The target, a bacterial SnoaL-like domain-containing protein, has the sequence: MLVAYREALVARDEAAMRALFRADSLVFENGKAEGSFAQYMEHHLGPELGEITEFTFSNPTVNVRMAGHVALGHETYRYRIALTDGRVIERDGVATSVLTHEDGVWKIVQYHSSSRAPRPN

The starting design, a 66-residue minibinder, has the sequence: SEEEEEEEEASRLYQEALEAFSENGGDPEALRPIMRAFRESDNPEVQAAFILVLMFMFMLSRSLSS

This is the structural model for those sequences.
Amino acid sequence: MLVAYREALVARDEAAMRALFRADSLVFENGKAEGSFAQYMEHHLGPELGEITEFTFSNPTVNVRMAGHVALGHETYRYRIALTDGRVIERDGVATSVLTHEDGVWKIVQYHSSSRAPRPN
Amino acid sequence: SEEEEEEEEASRLYQEALEAFSENGGDPEALRPIMRAFRESDNPEVQAAFILVLMFMFMLSRSLSS
């Protein structure tokens, strides 16, 4: 199910995903400058190691603050991914974003995400 | 206030989308009613949050591809 969902997002909605970003947008991830979203998509689409048996989110939050035609977003979350080979990936993640409202449409101008090993509560 | 209500709506829909995703193993059909609420909203904070939900799910699928 999760693998099929990712493939549907990528294959079916690629044009829709590109449309969510300005052409000059910037994506950053885990200390890497990924370039525009179009460049990011070209370099980061493909199947992963094995099949995923579980994919869950814990304590997701989002905050969106408006500043005129600009929106400032930040998100926090924990995710857990279990694979058929027994590996489990669990990460604490954060993201920050800048969006602009242009001609009745919101578009991402900048997006930065990172994650780290989960910390004990 | 109207601003507080708009912020609460955006946060609620965001959390509902991600929790539904978790509870249903990422089944797109489980997300359909929530995505409709996002698409039909006149609330600018909900509109921005919708974009962030889509981006977050995409970025997460990319992390698995490393």
């Amino acid at each position: 199910m999760l693998v099929a969902y990712r493939e549907a997002l990528v294959a079916r909605d690629e044009a829709a995903m590109r449309a969510l970003f300005r052409a000059d947008s910037l994506v950053f991830e885990n200390g890497k400058a990924e370039g525009s979203f179009a460049q990011y998509m070209e370099h980061h689409l493909g199947p992963e190691l094995g099949e995923i048996t579980e994919f869950t989110f814990s304590n997701p939050t989002v905050n969106v603050r408006m500043a005129g035609h600009v929106a400032l977003g930040h998100e926090t979350y924990r995710y857990r991914i279990a694979l058929t080979d027994g590996r489990v990936i669990e990460r604490d993640g954060v993201a920050t974003s800048v969006l602009t409202h242009e001609d009745g449409v919101w578009k991402i101008v900048q997006y930065h995400s990172s994650s780290r090993a989960p910390r004990p509560n | 206030s109207e601003e507080e209500e708009e912020e609460e709506e955006a946060s609620r829909l965001y959390q509902e989308a991600l929790e539904a995703f978790s509870e249903n193993g990422g089944d797109p059909e489980a997300l359909r009613p929530i995505m409709r609420a996002f698409r039909e909203s006149d609330n600018p904070e909900v509109q921005a949050a919708f974009i962030l939900v889509l981006m977050f799910m995409f970025m997460l699928s990319r992390s698995l591809s490393s």

The site spans the target's strands and neighboring helices. It is largely nonpolar, with aromatic residues such as Phe37, Phe57 and Tyr111, but includes the acidic Glu29 and Glu75. The binder's third helix supplies most contacts, while its first helix lies along target residues 55 to 62. All structures and binding effects here are computed, and none is measured. Each round mutates the parent, the best design so far.

Round 1. Following p.Leu52Tyr and p.Leu54Val, the target is predicted to be bound far more weakly than by the parent. The binder's Leu52 normally rests against target Glu75 and Leu99, and its Leu54 against target Leu20. The mutant cannot be placed reliably. A bulky ring may crowd the interface, or valine may suit the helix poorly.

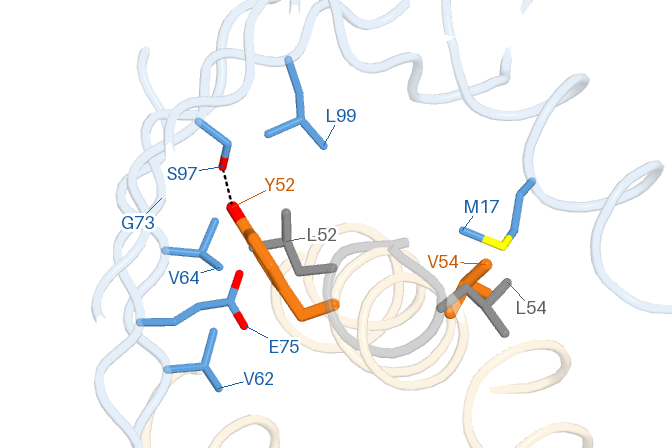
Mutations p.Leu52Tyr and p.Leu54Val, with old side chains gray, new ones orange and target residues, including Glu75 and Leu99, blue. These views use one predicted model apiece and draw its polar contacts as dashes; the text follows the consensus of the predictions, so the two can differ.

Round 2. According to the structural model, combining p.Ala49Pro, p.Leu60Met and p.Ser63Thr greatly decreases binding. In the parent, Ala49 grazes target Val64, Leu60 meets target Phe55, Phe57 and Tyr79, and Ser63 hydrogen-bonds to target Glu29. No dependable complex emerges. Proline, which interrupts helical hydrogen bonding, is the natural suspect.

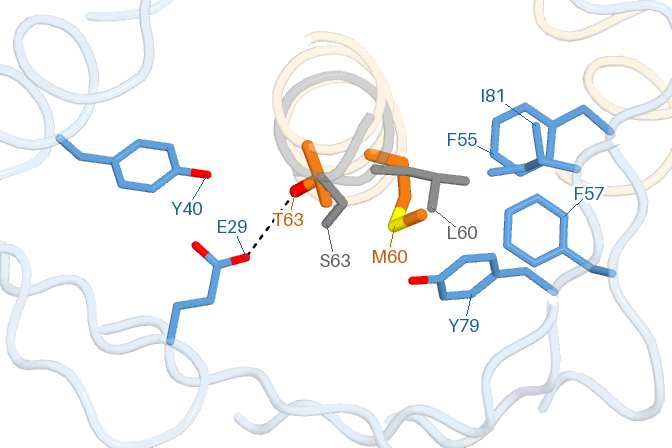
Mutations p.Leu60Met and p.Ser63Thr, with target Glu29, Phe55, Phe57 and Tyr79.

Round 3. The short version for p.Asp27Arg, p.Leu52Met and p.Arg62Gln: likely worse binding. Binder position 27 has no lasting contact either way. Met52 trades target Leu99 for Gly73, and Gln62 hydrogen-bonds to target Arg12 in place of the salt bridge to Glu29. The binder shifts and its Ile51 leaves target Leu20, so the cost may be spread across the interface.

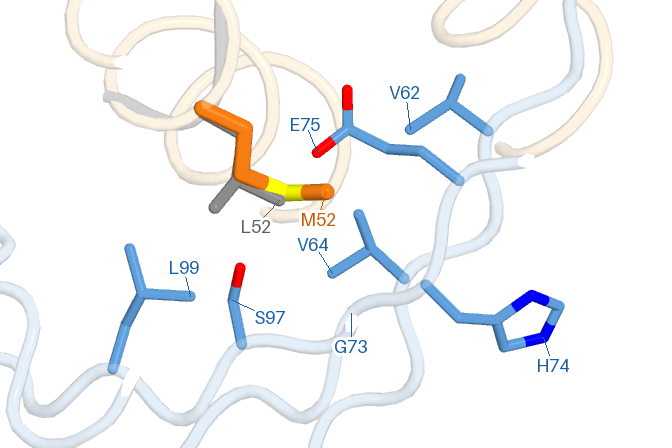
Mutation p.Leu52Met, with target Gly73, Glu75 and Leu99.

Round 4. Together, p.Ile51Val and p.Leu52Lys are expected to weaken binding severely. The parent's Ile51 sits among target Leu20, Leu99, Trp106 and Ile108, whereas the mutant's position is uncertain. Valine would fill less of that pocket, and lysine would bring charge into largely nonpolar surroundings. Either could be responsible.

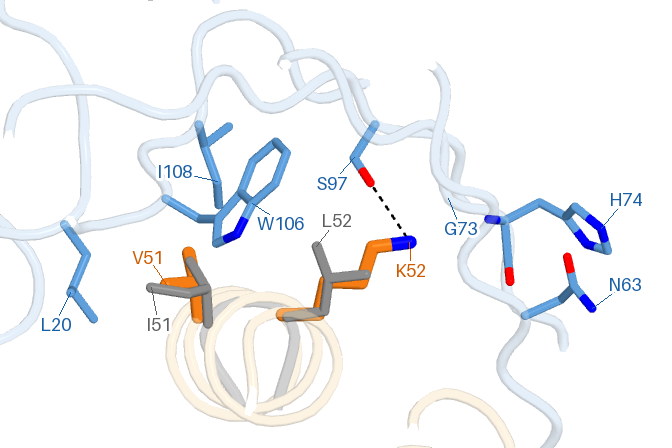
Mutations p.Leu52Lys and p.Ile51Val, with target Leu20, Trp106 and Ile108.

Round 5. Following p.Gly25Phe, p.Leu52Met and p.Leu64Ile, predicted binding roughly matches the parent's. The binder's Phe25 reaches target Leu49, Ile52 and Phe55. Met52 keeps the leucine's partners and adds target Val62, Val64 and Gly73, while Ile64 retains target Ile81. Flexible methionine seems to fit, but the added packing brings no net gain, and the starting design remains the parent.

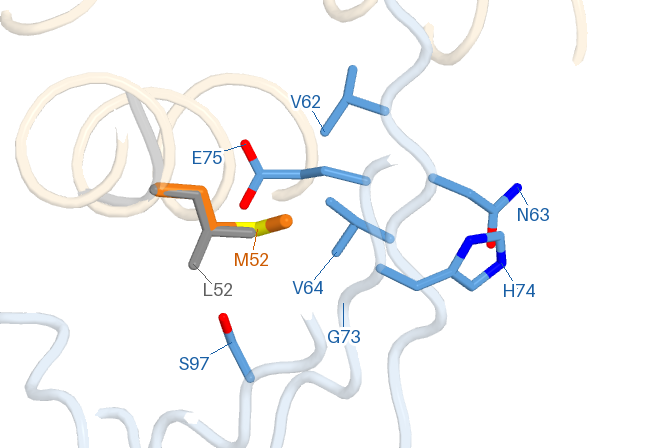
Mutation p.Leu52Met, with target Val62, Val64, Gly73 and Glu75.

Round 6. According to the structural model, p.Glu7Gln with p.Phe56Arg greatly increases binding. The binder's Arg56 preserves the phenylalanine's packing against target Phe57 and Tyr77, and adds a salt bridge to Glu75 and hydrogen bonds to Tyr77 and Tyr111. Arginine's long stem and charged tip plausibly suit this mixture of rings and polar groups. Gln7, where glutamate had no stable partner, hydrogen-bonds to the target backbone at Val62 and Val64. Either mutation may contribute, and both pass into the new parent.

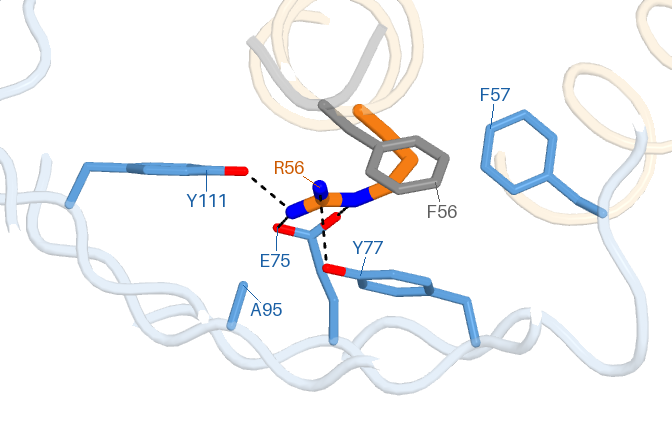
Mutation p.Phe56Arg, with target Phe57, Glu75, Tyr77 and Tyr111.

Round 7. The short version for p.Tyr14Ile, p.Leu52Phe and p.Leu60Phe: likely much worse binding. The parent's Tyr14 covers target Pro60, Thr61 and Val62 and hydrogen-bonds to Glu75, a bond isoleucine cannot make. The new rings may also crowd the binder's third helix against the target, but without a trustworthy structure this is conjecture.

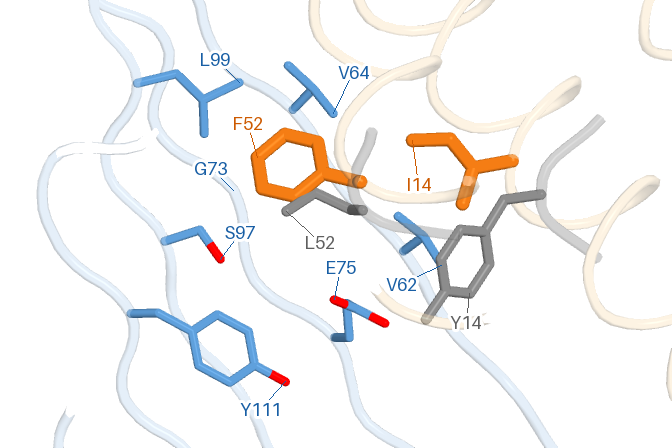
Mutations p.Leu52Phe and p.Tyr14Ile, with target Val62, Glu75 and Leu99.

Round 8. The pair p.Glu45Lys and p.Arg62Ser is expected to leave binding about as is. Lys45 stays against target Val64 and adds a hydrogen bond to its backbone. In this parent, Arg62 forms a salt bridge with target Glu14; serine instead hydrogen-bonds to target Glu29 and Tyr40. One set of polar contacts apparently substitutes for another.

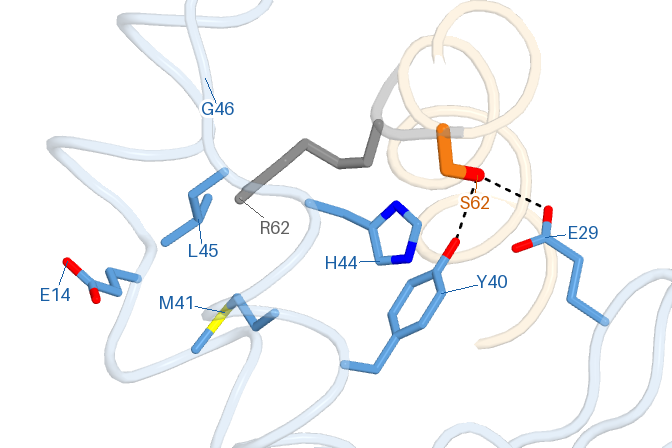
Mutation p.Arg62Ser, with target Glu14, Glu29 and Tyr40.

Round 9. Following p.Phe50Tyr, p.Arg62Leu and p.Ser63Arg, the target is predicted to be bound about as well as by the parent. Binder position 50 loses touch with target Leu2. Leu62 gives up the arginine's polar bonds but lies against target Tyr40, His44 and Leu45, while Arg63 forms a salt bridge with target Glu29. The new ion pair may offset the lost one.

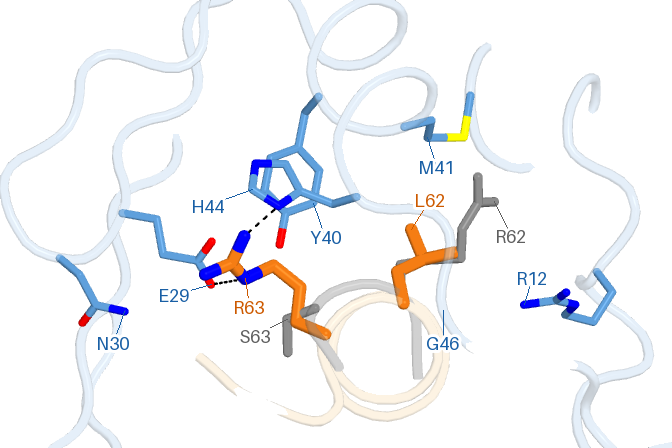
Mutations p.Arg62Leu and p.Ser63Arg, with target Glu29, Tyr40 and His44.

Round 10. According to the structural model, the set p.Tyr14Glu, p.Leu52Phe and p.Met57Ser sharply decreases binding. Glu14 in the binder only brushes target Val62, forfeiting the tyrosine's packing and its bond to Glu75. Ser57 exchanges target Leu9 for Phe57. Phe52 spreads across target Val62, Val64 and Leu99, yet the binder's first helix loses contacts, perhaps because it lacks its tyrosine or is pushed aside.

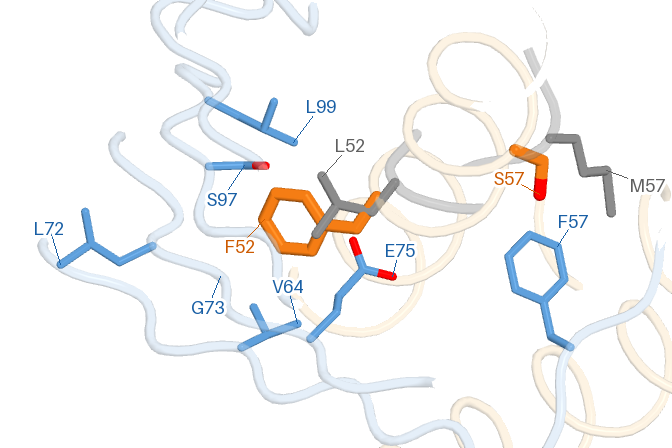
Mutations p.Leu52Phe and p.Met57Ser, with target Phe57, Val64 and Leu99.

Round 11. The short version for p.Leu18Asp and p.Phe58Tyr: likely much worse binding. Asp18 loses the leucine's contact with target Phe57. Tyr58 stays among target Met17, Phe37 and Met41 and adds Leu9, but its hydroxyl gains no hydrogen bond. Both mutations put polar groups on nonpolar surfaces, which may be costly. The binder's Arg56 also loses its bonds to the target tyrosines.

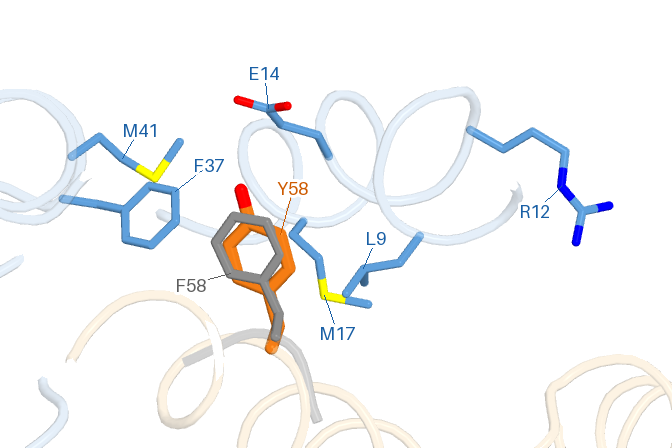
Mutation p.Phe58Tyr, with target Leu9, Met17, Phe37 and Met41.

Round 12. Combined, p.Arg32Tyr, p.Gln47Phe and p.Phe58Val are expected to weaken binding greatly. Tyr32 removes a repulsion with target Arg6, which should help. However, Phe47 retains target Trp106 without the glutamine's hydrogen bond, and Val58 no longer reaches target Phe37. The lost bond and an underfilled pocket are both plausible causes.

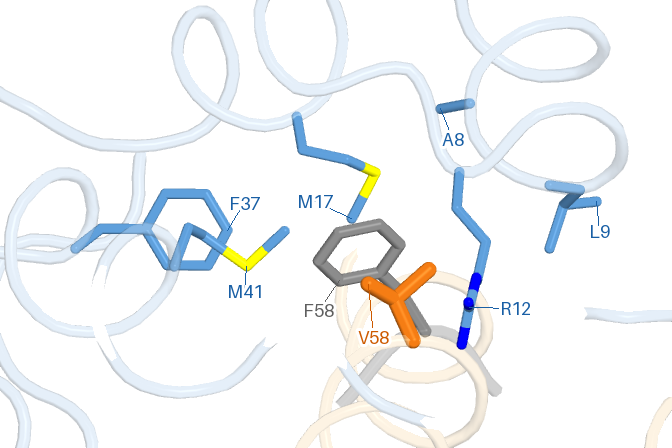
Mutation p.Phe58Val, with target Met17, Phe37 and Met41.

Round 13. Following p.Gln15Ser, p.Glu45Tyr and p.Leu64Ala, the target is predicted to be bound better than by the parent. Ser15 turns a packing contact with target Pro60 into a hydrogen bond to its backbone. Tyr45 covers target Met66 as well as Val64, a nonpolar patch that should suit a ring better than a carboxylate. Ala64 largely withdraws from target Pro47, Ile81 and Ile89. The individual effects cannot be separated, and all three mutations enter the new parent.

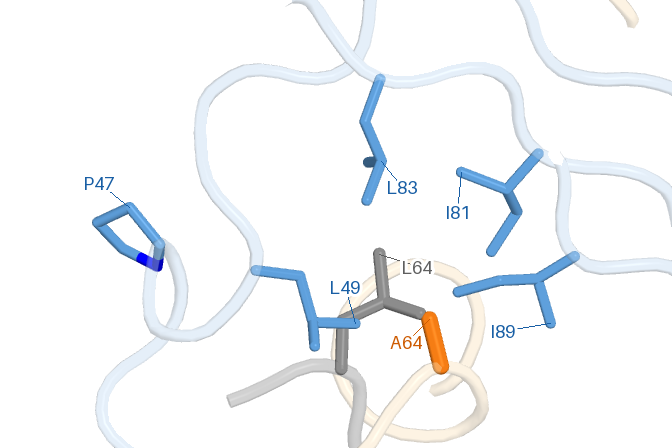
Mutation p.Leu64Ala, with target Pro47, Ile81 and Ile89.

Round 14. According to the structural model, p.Glu40Lys, p.Met55Arg and p.Leu60Met leave binding essentially unaffected. Binder position 40 remains clear of the target. Arg55 loses target Phe37 but keeps Phe21 and Tyr111, perhaps using its stem as methionine does. Met60 keeps target Phe55 and Phe57 while releasing Ile81; its acceptance here strengthens the suspicion of proline in round 2.

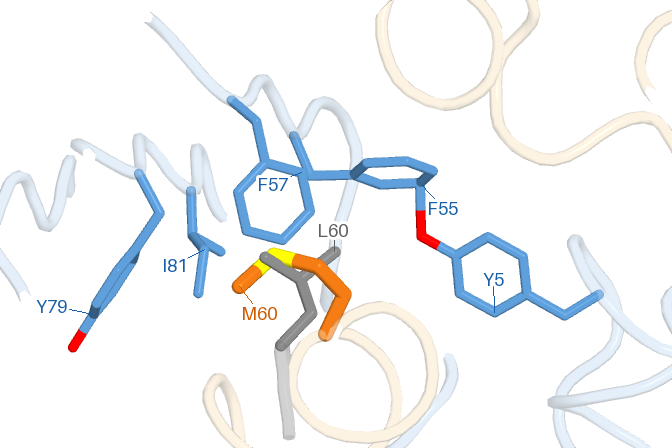
Mutation p.Leu60Met, with target Phe55, Phe57 and Ile81.

Round 15. The short version for p.Met35Val and p.Met55Leu: likely no change in binding. Val35 only skims target Glu7, where methionine had no lasting contact. Leu55 exchanges target Phe37 for Met17 and retains Phe21 and Tyr111, suggesting that several side chains can serve at this position.

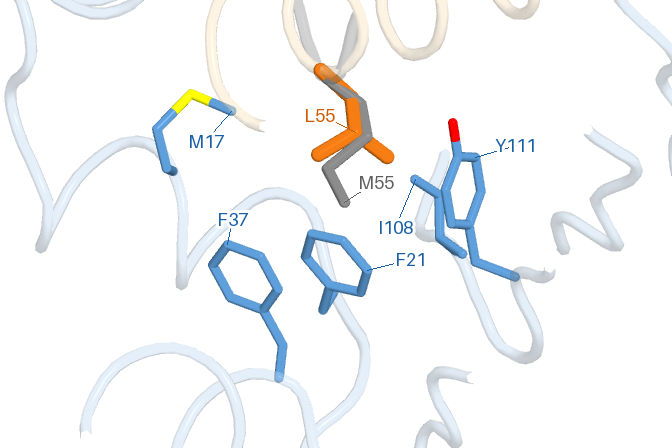
Mutation p.Met55Leu, with target Met17, Phe21, Phe37 and Tyr111.

Round 16. The pair p.Met35Phe and p.Ile51Trp is expected to leave binding much as it is. Phe35 does not engage the target. Trp51 keeps the isoleucine's pocket and adds a hydrogen bond to the backbone of target Trp106, but the binder's Arg56 loses its salt bridge to Glu75. The pocket seems to have room, though gain and loss may cancel.

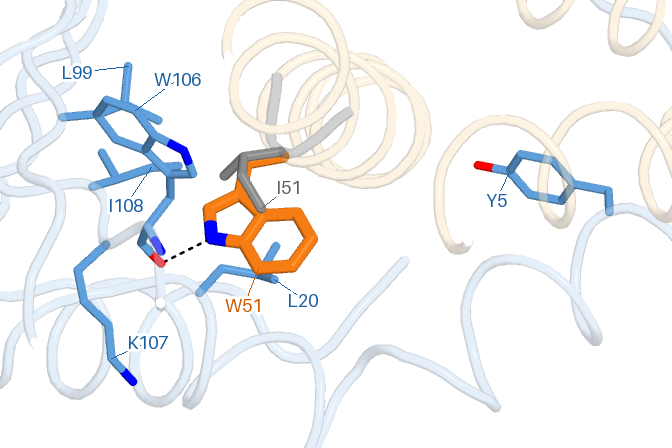
Mutation p.Ile51Trp, with target Leu20, Leu99, Trp106 and Ile108.

Round 17. Following p.Ala10Phe and p.Met59Glu, predicted binding falls far below the parent's. Glu59 gives up methionine's contact with target Tyr40 and, although it hydrogen-bonds to target Ser113, sits near the like-charged Glu29. Phe10 gains packing on target Val62 and Val64, but the neighboring binder residues Gln7, Ser11 and Tyr14 lose contacts. Repulsion, crowding or both may be at work.

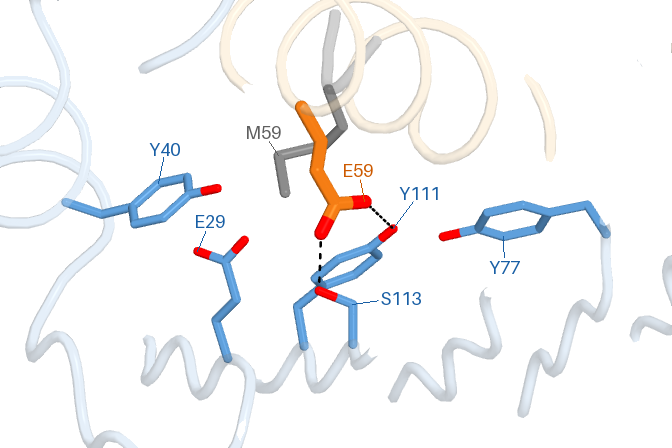
Mutation p.Met59Glu, with target Glu29, Tyr40 and Ser113.

The best design is the one from round 13, which carries p.Glu7Gln, p.Gln15Ser, p.Glu45Tyr, p.Phe56Arg and p.Leu64Ala. Its interface is modelled with confidence, and it is predicted to bind far better than the starting design.

Its sequence is: SEEEEEQEEASRLYSEALEAFSENGGDPEALRPIMRAFRESDNPYVQAAFILVLMRMFMLSRSASS

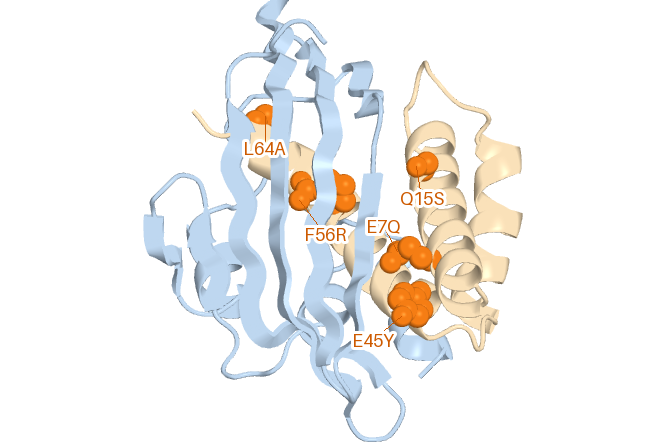
The final complex, with the target pale blue, the binder pale orange and side chains that differ from the start as orange spheres.

For this target, the predictions favor a nonpolar helical core supported by well-placed polar groups, although every lesson rests on mutations made in combination. On the binder's third helix, that means a large hydrophobe at 51, leucine or possibly methionine at 52 and 60, and phenylalanine at 58. Arginine at 56 complements target Glu75, Tyr77 and Tyr111, and tyrosine at 45 covers target Val64 and Met66. On the first helix, the favored arrangement keeps Tyr14 and Leu18, with Gln7, Ser11 and Ser15 hydrogen-bonding to the target backbone. Binder positions 35, 55, 62 and 64 appear more forgiving.

The predictions disfavor designs with proline inside the third helix, an aromatic residue or lysine at binder position 52, a replacement for Tyr14 or Phe58, or an acid at 18 or 59. Extra packing is no assurance of better predicted binding, particularly when existing contacts are lost along the way.